Target, a bacterial CYTH domain-containing protein: MREIEIKAHVTDGATIRVALARQGVVLSQPVTQHDVVWGAPGVDGGNDNTSPWLRIRSEKKGEDERHIFTLKRSVTNQLDSIEHETGIDDPEQMVNIINELGYVLYSDLTKTRQKAQIGDIEICLDTVEGLGDFIEAEKLVADDAEYQPVIDELWALFDEIGVSRDKEVTDGYDVLMNKRLGKE

Starting antibody Fv, with each chain numbered sequentially: VH: EVQLVESGGGLVQPGRSLRLSCTASGFMFQLFRMDWVRQAPGKGLEWVAEIEKKSNDYHTEYAESVKGRFTISRDDSKSIVYLQMNSLRTEDTALYYCTRGPWPLALAPDNHNMGVWGKGTTVTVSS VL: DIQMTQSPSSVSASVGDRVTITCRASQSVSSKLNWYQQKPGKAPKLLIYKASTLQSGVPSRFSGSGSGTDFTLTISSLQPEDFASYFCQQGDSLPLTFGGGTKVEME

Co-folded model of the target and the binder:
Amino acid sequence: MREIEIKAHVTDGATIRVALARQGVVLSQPVTQHDVVWGAPGVDGGNDNTSPWLRIRSEKKGEDERHIFTLKRSVTNQLDSIEHETGIDDPEQMVNIINELGYVLYSDLTKTRQKAQIGDIEICLDTVEGLGDFIEAEKLVADDAEYQPVIDELWALFDEIGVSRDKEVTDGYDVLMNKRLGKE
Amino acid sequence: EVQLVESGGGLVQPGRSLRLSCTASGFMFQLFRMDWVRQAPGKGLEWVAEIEKKSNDYHTEYAESVKGRFTISRDDSKSIVYLQMNSLRTEDTALYYCTRGPWPLALAPDNHNMGVWGKGTTVTVSS
Amino acid sequence: DIQMTQSPSSVSASVGDRVTITCRASQSVSSKLNWYQQKPGKAPKLLIYKASTLQSGVPSRFSGSGSGTDFTLTISSLQPEDFASYFCQQGDSLPLTFGGGTKVEME
């Protein structure tokens, strides 16, 4: 199974929320995520496909907070990766450990996300600090599924809720943030 | 070991300038907002200035009593916070503390506290 | 600016006494209230954040309560090392503001 997704900028979140409501869509409770990501030492400009990256994710839902440590390493490409995750009690000490391993800060990013399900499509509405608002749609498909029909289906859904394809975003939030901070 | 070490204090005449430095060690400095807090002799605590981390655009804020006269800055490559104090007045006489904000409470950026403090550096403004 | 009114300004107490310090904000700060201890000649030390959460390493005899505008720091059984000054601080909005302090001193 593989995930196929699209992403777009949102300029009028209230209008999108009304359109989703007219589709009978119920948005989840908001979850705030603070992601700090480190890359392997000595790899200029980020990771190659074989170098691991490390993440501490601090997650808040209502009053509940938790911290998650992730190691992820691409095997052949970004869709073929090894991922190990565990909860941690002391994120500051984990940062000290990562620093002692010589890893280099790659990104520091906070977002608030709400999710919804429309059939077999997952919608995410994101407010990303410093970047603005975004919408994602994704579908889990068989490994041999044709790419383009799924993409066309996802964009057809966006058209129905008023998200124009000319707002498409192809970069991840980490990349967008690093481009913004590098220009300033 | 997490440490903040202030320097640059001294005795100066009113109207003159000083630059305070705060050298940080033992933690990943670029992930933290940093503040200056002062304490006049025998008095309470007064927040002076704050500087955000890079991902929050190094945004700065100042207490009204110092706005326009003081400038907070940081150098992430050296792990140093600075306080440039211009047009000093006798009421600026205080022990100046460098402070580190909370982590991982960046998820709750709405609760500004100072979890780590330096020992302070004394500024005396007197004729 | 949010003004923080702390009372009493001082209290004389003996070891074993229960000590209560109050802090009032001029407008709601929800639960974004912090407490600090300062011993003579030392830097302040964070005791409690988010009104009631003890900082790591702080003895359980310290507790905080309240929300909105009215907050309380309680020392359930005063120990010799607790003679110090205590400050509240609102962390809700800039400029950050402190209470005037409460000196807890030996009777």

All structures and binding effects below were computed and would need confirming by experiment.

## Round 1

Once heavy-chain Leu107 to Glu and Gly115 to Lys were made, the predicted interaction was strengthened, and the variant became the current lead. Lys115 formed a salt bridge with target Glu92, where glycine had made no lasting contact. Position 107 merely exchanged a marginal contact with target Lys60 for one with Glu65, so the new charge pair seemed the likelier contributor, although neither edit was tested alone.

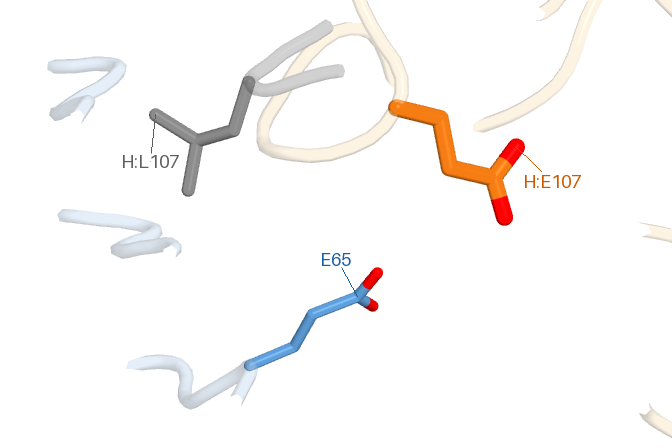
Heavy-chain Leu107 to Glu near target Glu65, with the old binder laid onto the new pose (old side chain gray, new orange, target blue). Each close-up shows one of several predicted models, with close polar atoms joined by dashes; the text follows the consensus of the predictions, so the two can differ.

## Round 2

The heavy-chain Leu105 to Ile variant's predicted affinity was essentially maintained, and the edit was not kept. Leucine had packed against target His34 and Ser58, whereas isoleucine retained only Ser58, suggesting that this His34 contact was dispensable.

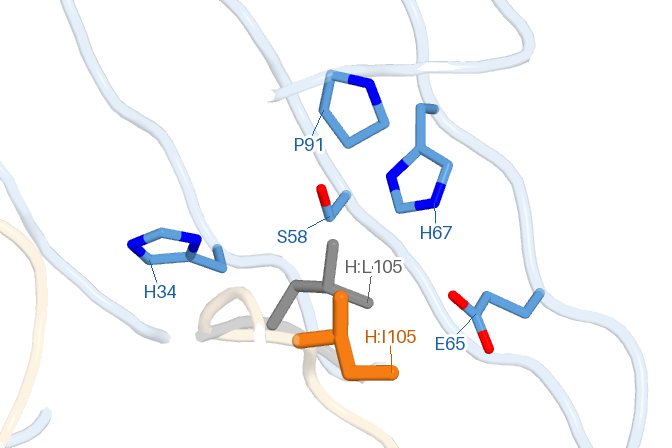
Heavy-chain Leu105 to Ile, with target His34, Ser58 and Glu65.

## Round 3

Heavy-chain Asp57 to Glu, Arg100 to Leu and Pro109 to Tyr, with light-chain Lys50 to Tyr, appeared highly detrimental to predicted binding and were discarded. The variant could not be placed reliably on the target, leaving its contacts unknown. Removing the positive partners of target Glu92 and Glu65 was a plausible cause.

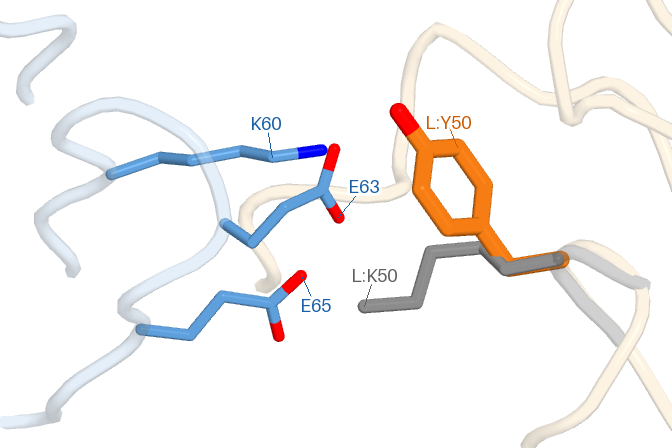
Light-chain Lys50 to Tyr near target Lys60, Glu63 and Glu65, with the variant laid onto the earlier pose.

## Round 4

Heavy-chain Asn56 to Tyr, Pro102 to Asp, Leu105 to Ile and Glu107 to Leu were assessed together; the computed verdict was beneficial, and all were kept. Tyr56 packed against and hydrogen-bonded to target Glu129, which asparagine had only grazed. The restored Leu107 also engaged Glu129, through packing and a backbone hydrogen bond. Ile105 lay against target Ser58 and Glu65, while Asp102 made no stable contact. The gain may therefore have centered on Glu129.

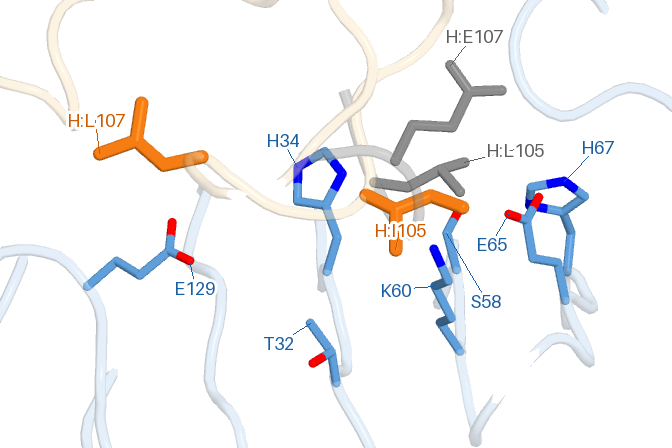
Heavy-chain Leu105 to Ile and Glu107 to Leu, with target Ser58, Glu65 and Glu129.

## Round 5

Modeling suggested that, upon heavy-chain Lys54 to Glu, Tyr56 to Arg, Ala108 to Lys and Pro109 to Asp, the binder gained affinity, making this the current lead. Glu54 stayed against target Leu181 and added a salt bridge to Lys183. Arg56 replaced tyrosine's contacts at target Glu129 with a salt bridge, and Asp109 formed another with target Lys60, which proline had not engaged. Lys108 remained free. Charge complementarity probably explained the joint gain.

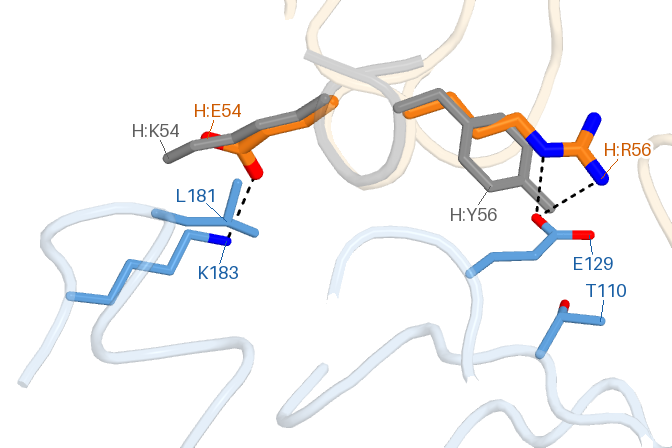
Heavy-chain Lys54 to Glu and Tyr56 to Arg, with target Glu129, Leu181 and Lys183.

## Round 6

Heavy-chain Gly26 to Lys, Ser55 to Arg, Ile105 to Thr and Leu107 to Phe left the predicted hold far looser than the current lead's and were dropped. Arg55 gained salt bridges to target Asp108 and Glu129. However, positions 55 and 107 lost their backbone hydrogen bonds to target Arg180 and Glu129, respectively, perhaps because larger side chains displaced the loops.

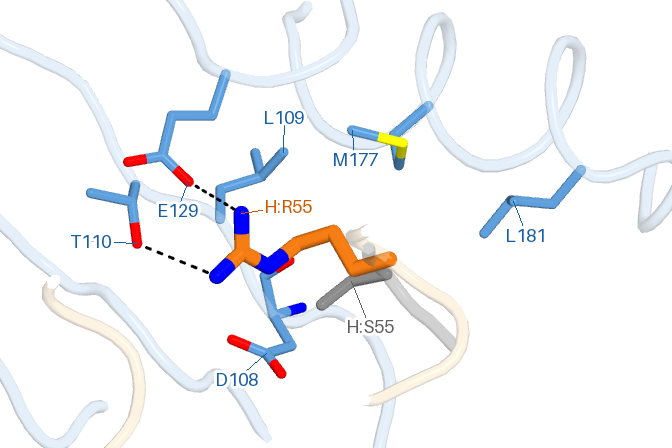
Heavy-chain Ser55 to Arg, with target Asp108, Thr110 and Glu129.

## Round 7

Once heavy-chain Ala106 to Ser was made, the modeled interaction was strengthened, and the edit was carried forward. Alanine had packed against target Thr32, whereas serine only brushed Thr32, Thr110 and Glu129. The benefit may have been indirect, since neighboring heavy-chain Ile105 and Leu107 gained packing against target Lys60 and Glu129, respectively.

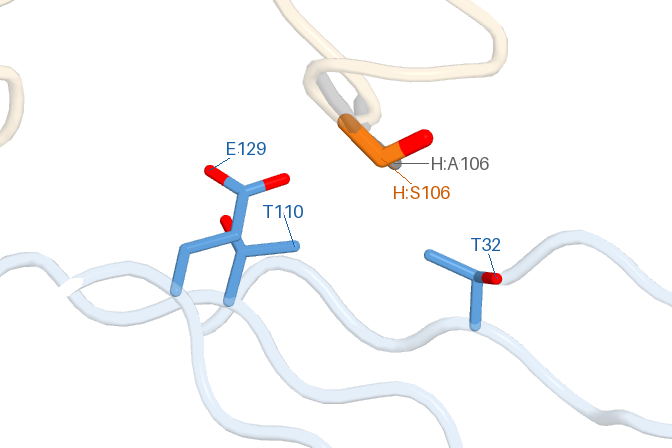
Heavy-chain Ala106 to Ser, with target Thr32, Thr110 and Glu129.

## Round 8

The heavy-chain Asp57 to Glu variant's computed affinity was about unchanged, so aspartate stayed. Both acids formed a salt bridge with target Arg180, and the extra packing from the longer glutamate apparently added little.

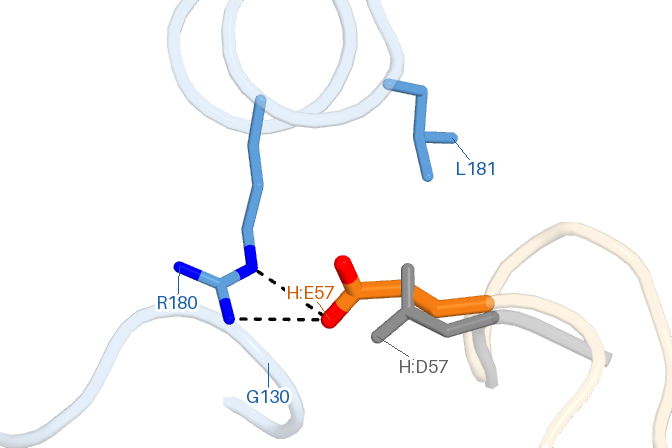
Heavy-chain Asp57 to Glu, with target Arg180 and Leu181.

## Round 9

Heavy-chain Gly26 to Tyr, Leu31 to Ile, Ser55 to Lys and Trp103 to Tyr appeared strongly detrimental to modeled binding and were rejected. Trp103 had spanned target His34, Val36, Pro91, Glu92 and Val95 and hydrogen-bonded to Ser58. Tyrosine reached only the target helix, at Glu92, Val95 and Asn96. Ile31 lost target Val36, Val95 and Asp108, and the pose shifted, consistent with poorer filling of a largely nonpolar surface.

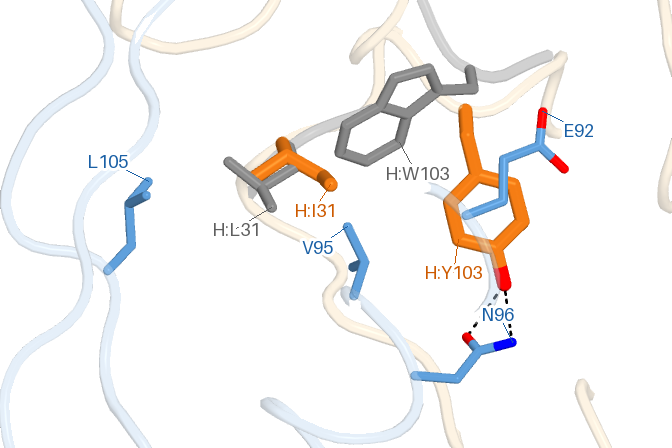
Heavy-chain Trp103 to Tyr and Leu31 to Ile near target Glu92, Val95, Asn96 and Leu105, with the old binder laid onto the new pose.

## Round 10

For heavy-chain Phe27 to Val, the computed verdict was inconsequential, and the current lead stood. A faint contact with target Asn96 gave way to packing against Asn99, suggesting that the aromatic ring contributed little.

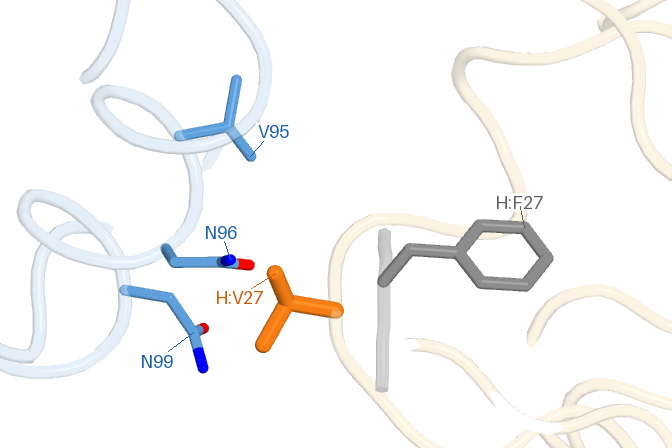
Heavy-chain Phe27 to Val, with target Val95, Asn96 and Asn99.

## Round 11

Modeling suggested that, upon heavy-chain Leu31 to Tyr and Glu54 to Gln, the binder lost much affinity; neither edit was kept. Neutral Gln54 gave up the salt bridge to target Lys183. Tyr31 lost target Asp108 but gained packing and a hydrogen bond at Trp38. The missing charge, tyrosine's bulk or both could have been responsible.

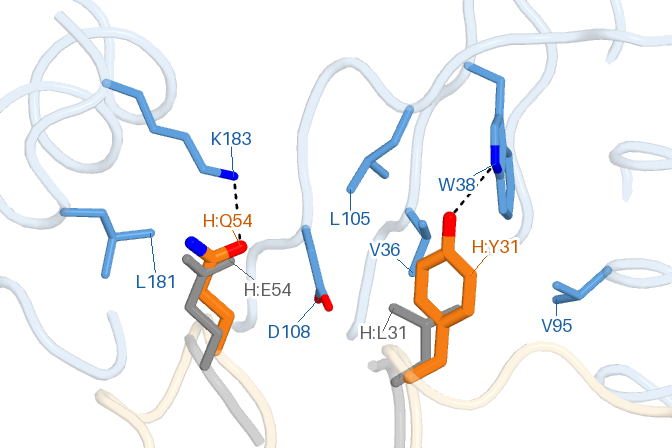
Heavy-chain Leu31 to Tyr and Glu54 to Gln, with target Trp38, Asp108 and Lys183.

## Round 12

Heavy-chain Gly26 to Leu, Gln30 to Met and Trp103 to Met, with light-chain Lys50 to Ile, left the expected hold much looser and were discarded. Flexible Met103 retained only target Val95 from tryptophan's broad footprint, and light-chain Ile50 lost the salt bridge to target Glu65. Heavy-chain positions 26 and 30 kept their contacts, making them less likely causes.

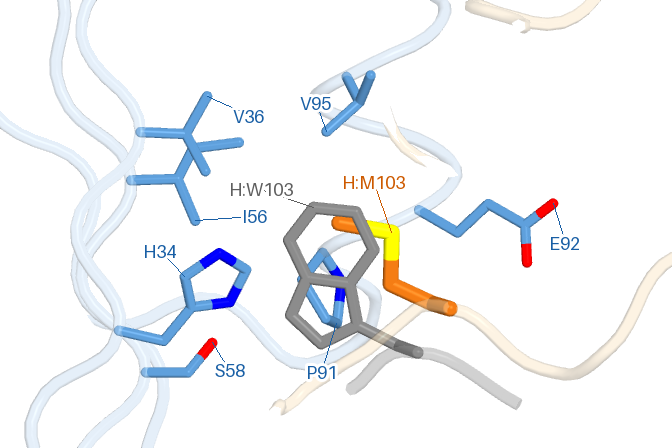
Heavy-chain Trp103 to Met, with target His34, Val36, Ser58 and Val95.

## Round 13

Once heavy-chain Trp103 to Phe, Pro104 to Phe, Ile105 to Phe and Asp109 to Asn were made, the predicted interaction was severely undermined, and the current lead stood. Phe103 held only target Val95, position 104 lost its backbone hydrogen bond to target His34, and Asn109 lost the bridge to target Lys60. The pose shifted, possibly in part because rigid proline had shaped the loop.

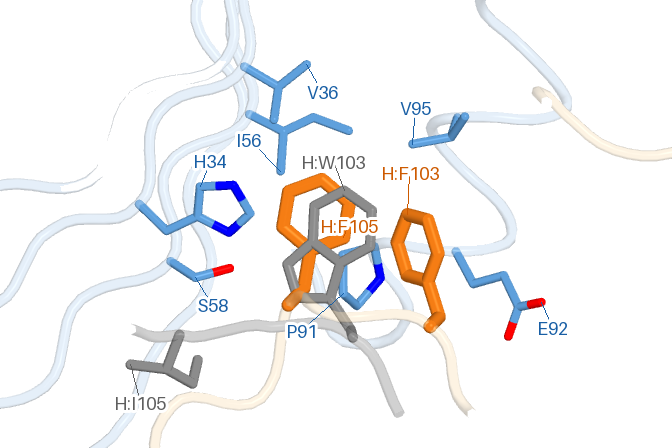
Heavy-chain Trp103 to Phe and Ile105 to Phe, with target His34, Ser58 and Val95.

## Round 14

With heavy-chain Glu54 to Trp and Trp103 to Gln, predicted affinity decreased sharply, and both edits were dropped. Trp54 packed more widely but could not form the salt bridge to target Lys183. Gln103 touched only target Glu92 in a shifted pose, suggesting that a smaller, polar side chain could not replace the indole ring.

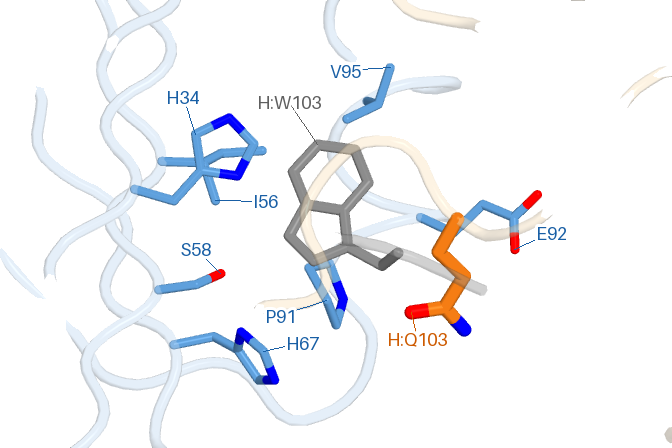
Heavy-chain Trp103 to Gln, with target His34, Pro91, Glu92 and Val95.

## Round 15

Heavy-chain Ser106 to Asp appeared detrimental to computed binding and was not retained. Aspartate packed against and hydrogen-bonded to target Thr32, which serine had only skimmed, so the contacts did not explain the loss. Repulsion from nearby target Glu129 was one possibility.

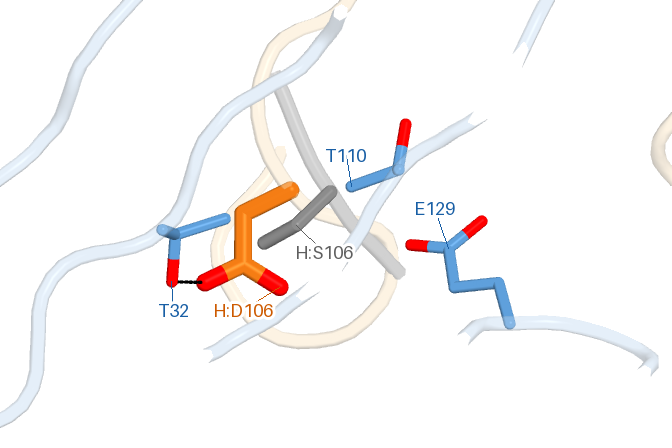
Heavy-chain Ser106 to Asp, with target Thr32, Thr110 and Glu129.

## Round 16

Heavy-chain Met28 to Leu, Trp103 to Phe, Pro104 to Trp and Ile105 to Lys were assessed together; the predicted effect was highly detrimental, and none was kept. Phe103 preserved most of tryptophan's packing but lacked its hydrogen bond to target Ser58. Trp104 bonded to Ser58 instead, while losing proline's backbone bond to target His34. A new salt bridge from Lys105 to target Glu65 evidently did not compensate.

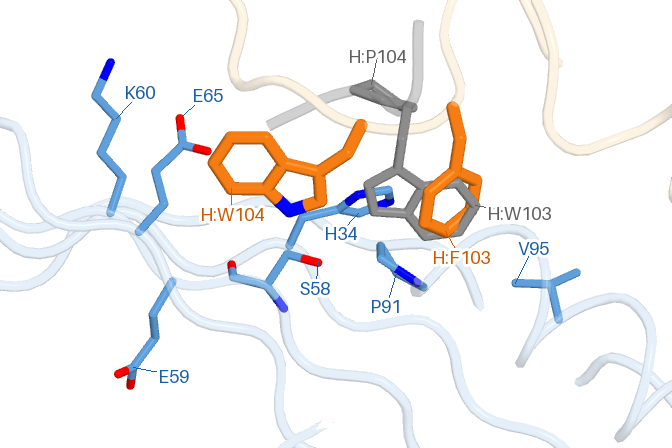
Heavy-chain Trp103 to Phe and Pro104 to Trp, with target His34, Ser58 and Lys60.

## Round 17

Modeling suggested that, upon heavy-chain Met28 to Phe and Arg100 to Glu, the binder lost considerable affinity, so the current lead remained. Phe28 exchanged target Leu105 for Trp38 and Asn99. Glu100 lost the salt bridge to target Glu92, and heavy-chain Leu31, Phe32 and Trp103 each lost some packing. The charge reversal seemed the likelier cause but was not isolated.

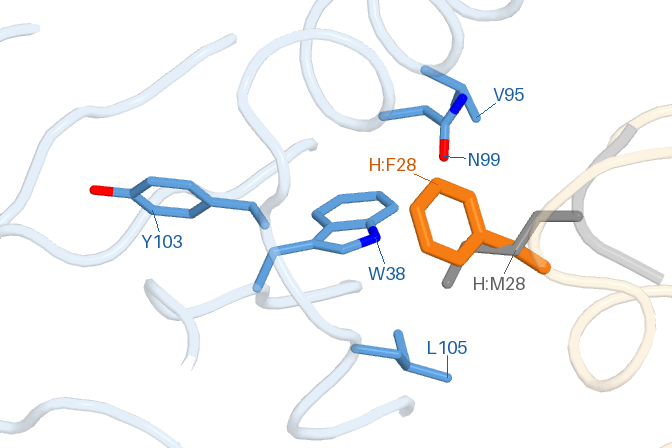
Heavy-chain Met28 to Phe, with target Trp38, Val95 and Asn99.

## Final design and target preferences

The round 7 design ranked best, with predicted binding far stronger than the start's. It differed by heavy-chain Glu54, Arg56, Asp102, Ile105, Ser106, Lys108, Asp109 and Lys115.

Final sequence: VH: EVQLVESGGGLVQPGRSLRLSCTASGFMFQLFRMDWVRQAPGKGLEWVAEIEKESRDYHTEYAESVKGRFTISRDDSKSIVYLQMNSLRTEDTALYYCTRGDWPISLKDDNHNMKVWGKGTTVTVSS VL: DIQMTQSPSSVSASVGDRVTITCRASQSVSSKLNWYQQKPGKAPKLLIYKASTLQSGVPSRFSGSGSGTDFTLTISSLQPEDFASYFCQQGDSLPLTFGGGTKVEME

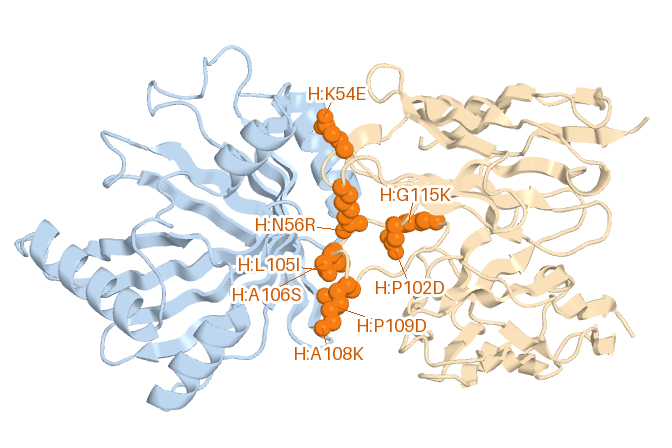
The final complex, with the target pale blue, the binder pale orange and side chains differing from the start as orange spheres.

The predictions favored a hydrophobic center ringed by complementary charges. Heavy-chain Met28, Leu31 and Trp103 together covered target Val36, Pro91, Val95 and Leu105. The tryptophan also hydrogen-bonded to target Ser58, while heavy-chain Pro104 held target His34.

Around this center, positive side chains were favored at heavy-chain 100 and 115 for target Glu92, heavy-chain 53 for target Asp108, heavy-chain 56 for target Glu129 and light-chain 50 for target Glu65. Acids at heavy-chain 54, 57 and 109 suited target Lys183, Arg180 and Lys60, respectively, and small, neutral serines suited heavy-chain 55 and 106.

The predictions disfavored aspartate at heavy-chain 106. They also argued against removing these salt bridges, enlarging heavy-chain Ser55 or replacing heavy-chain Leu31, Trp103 or Pro104, although that evidence came only from combined edits.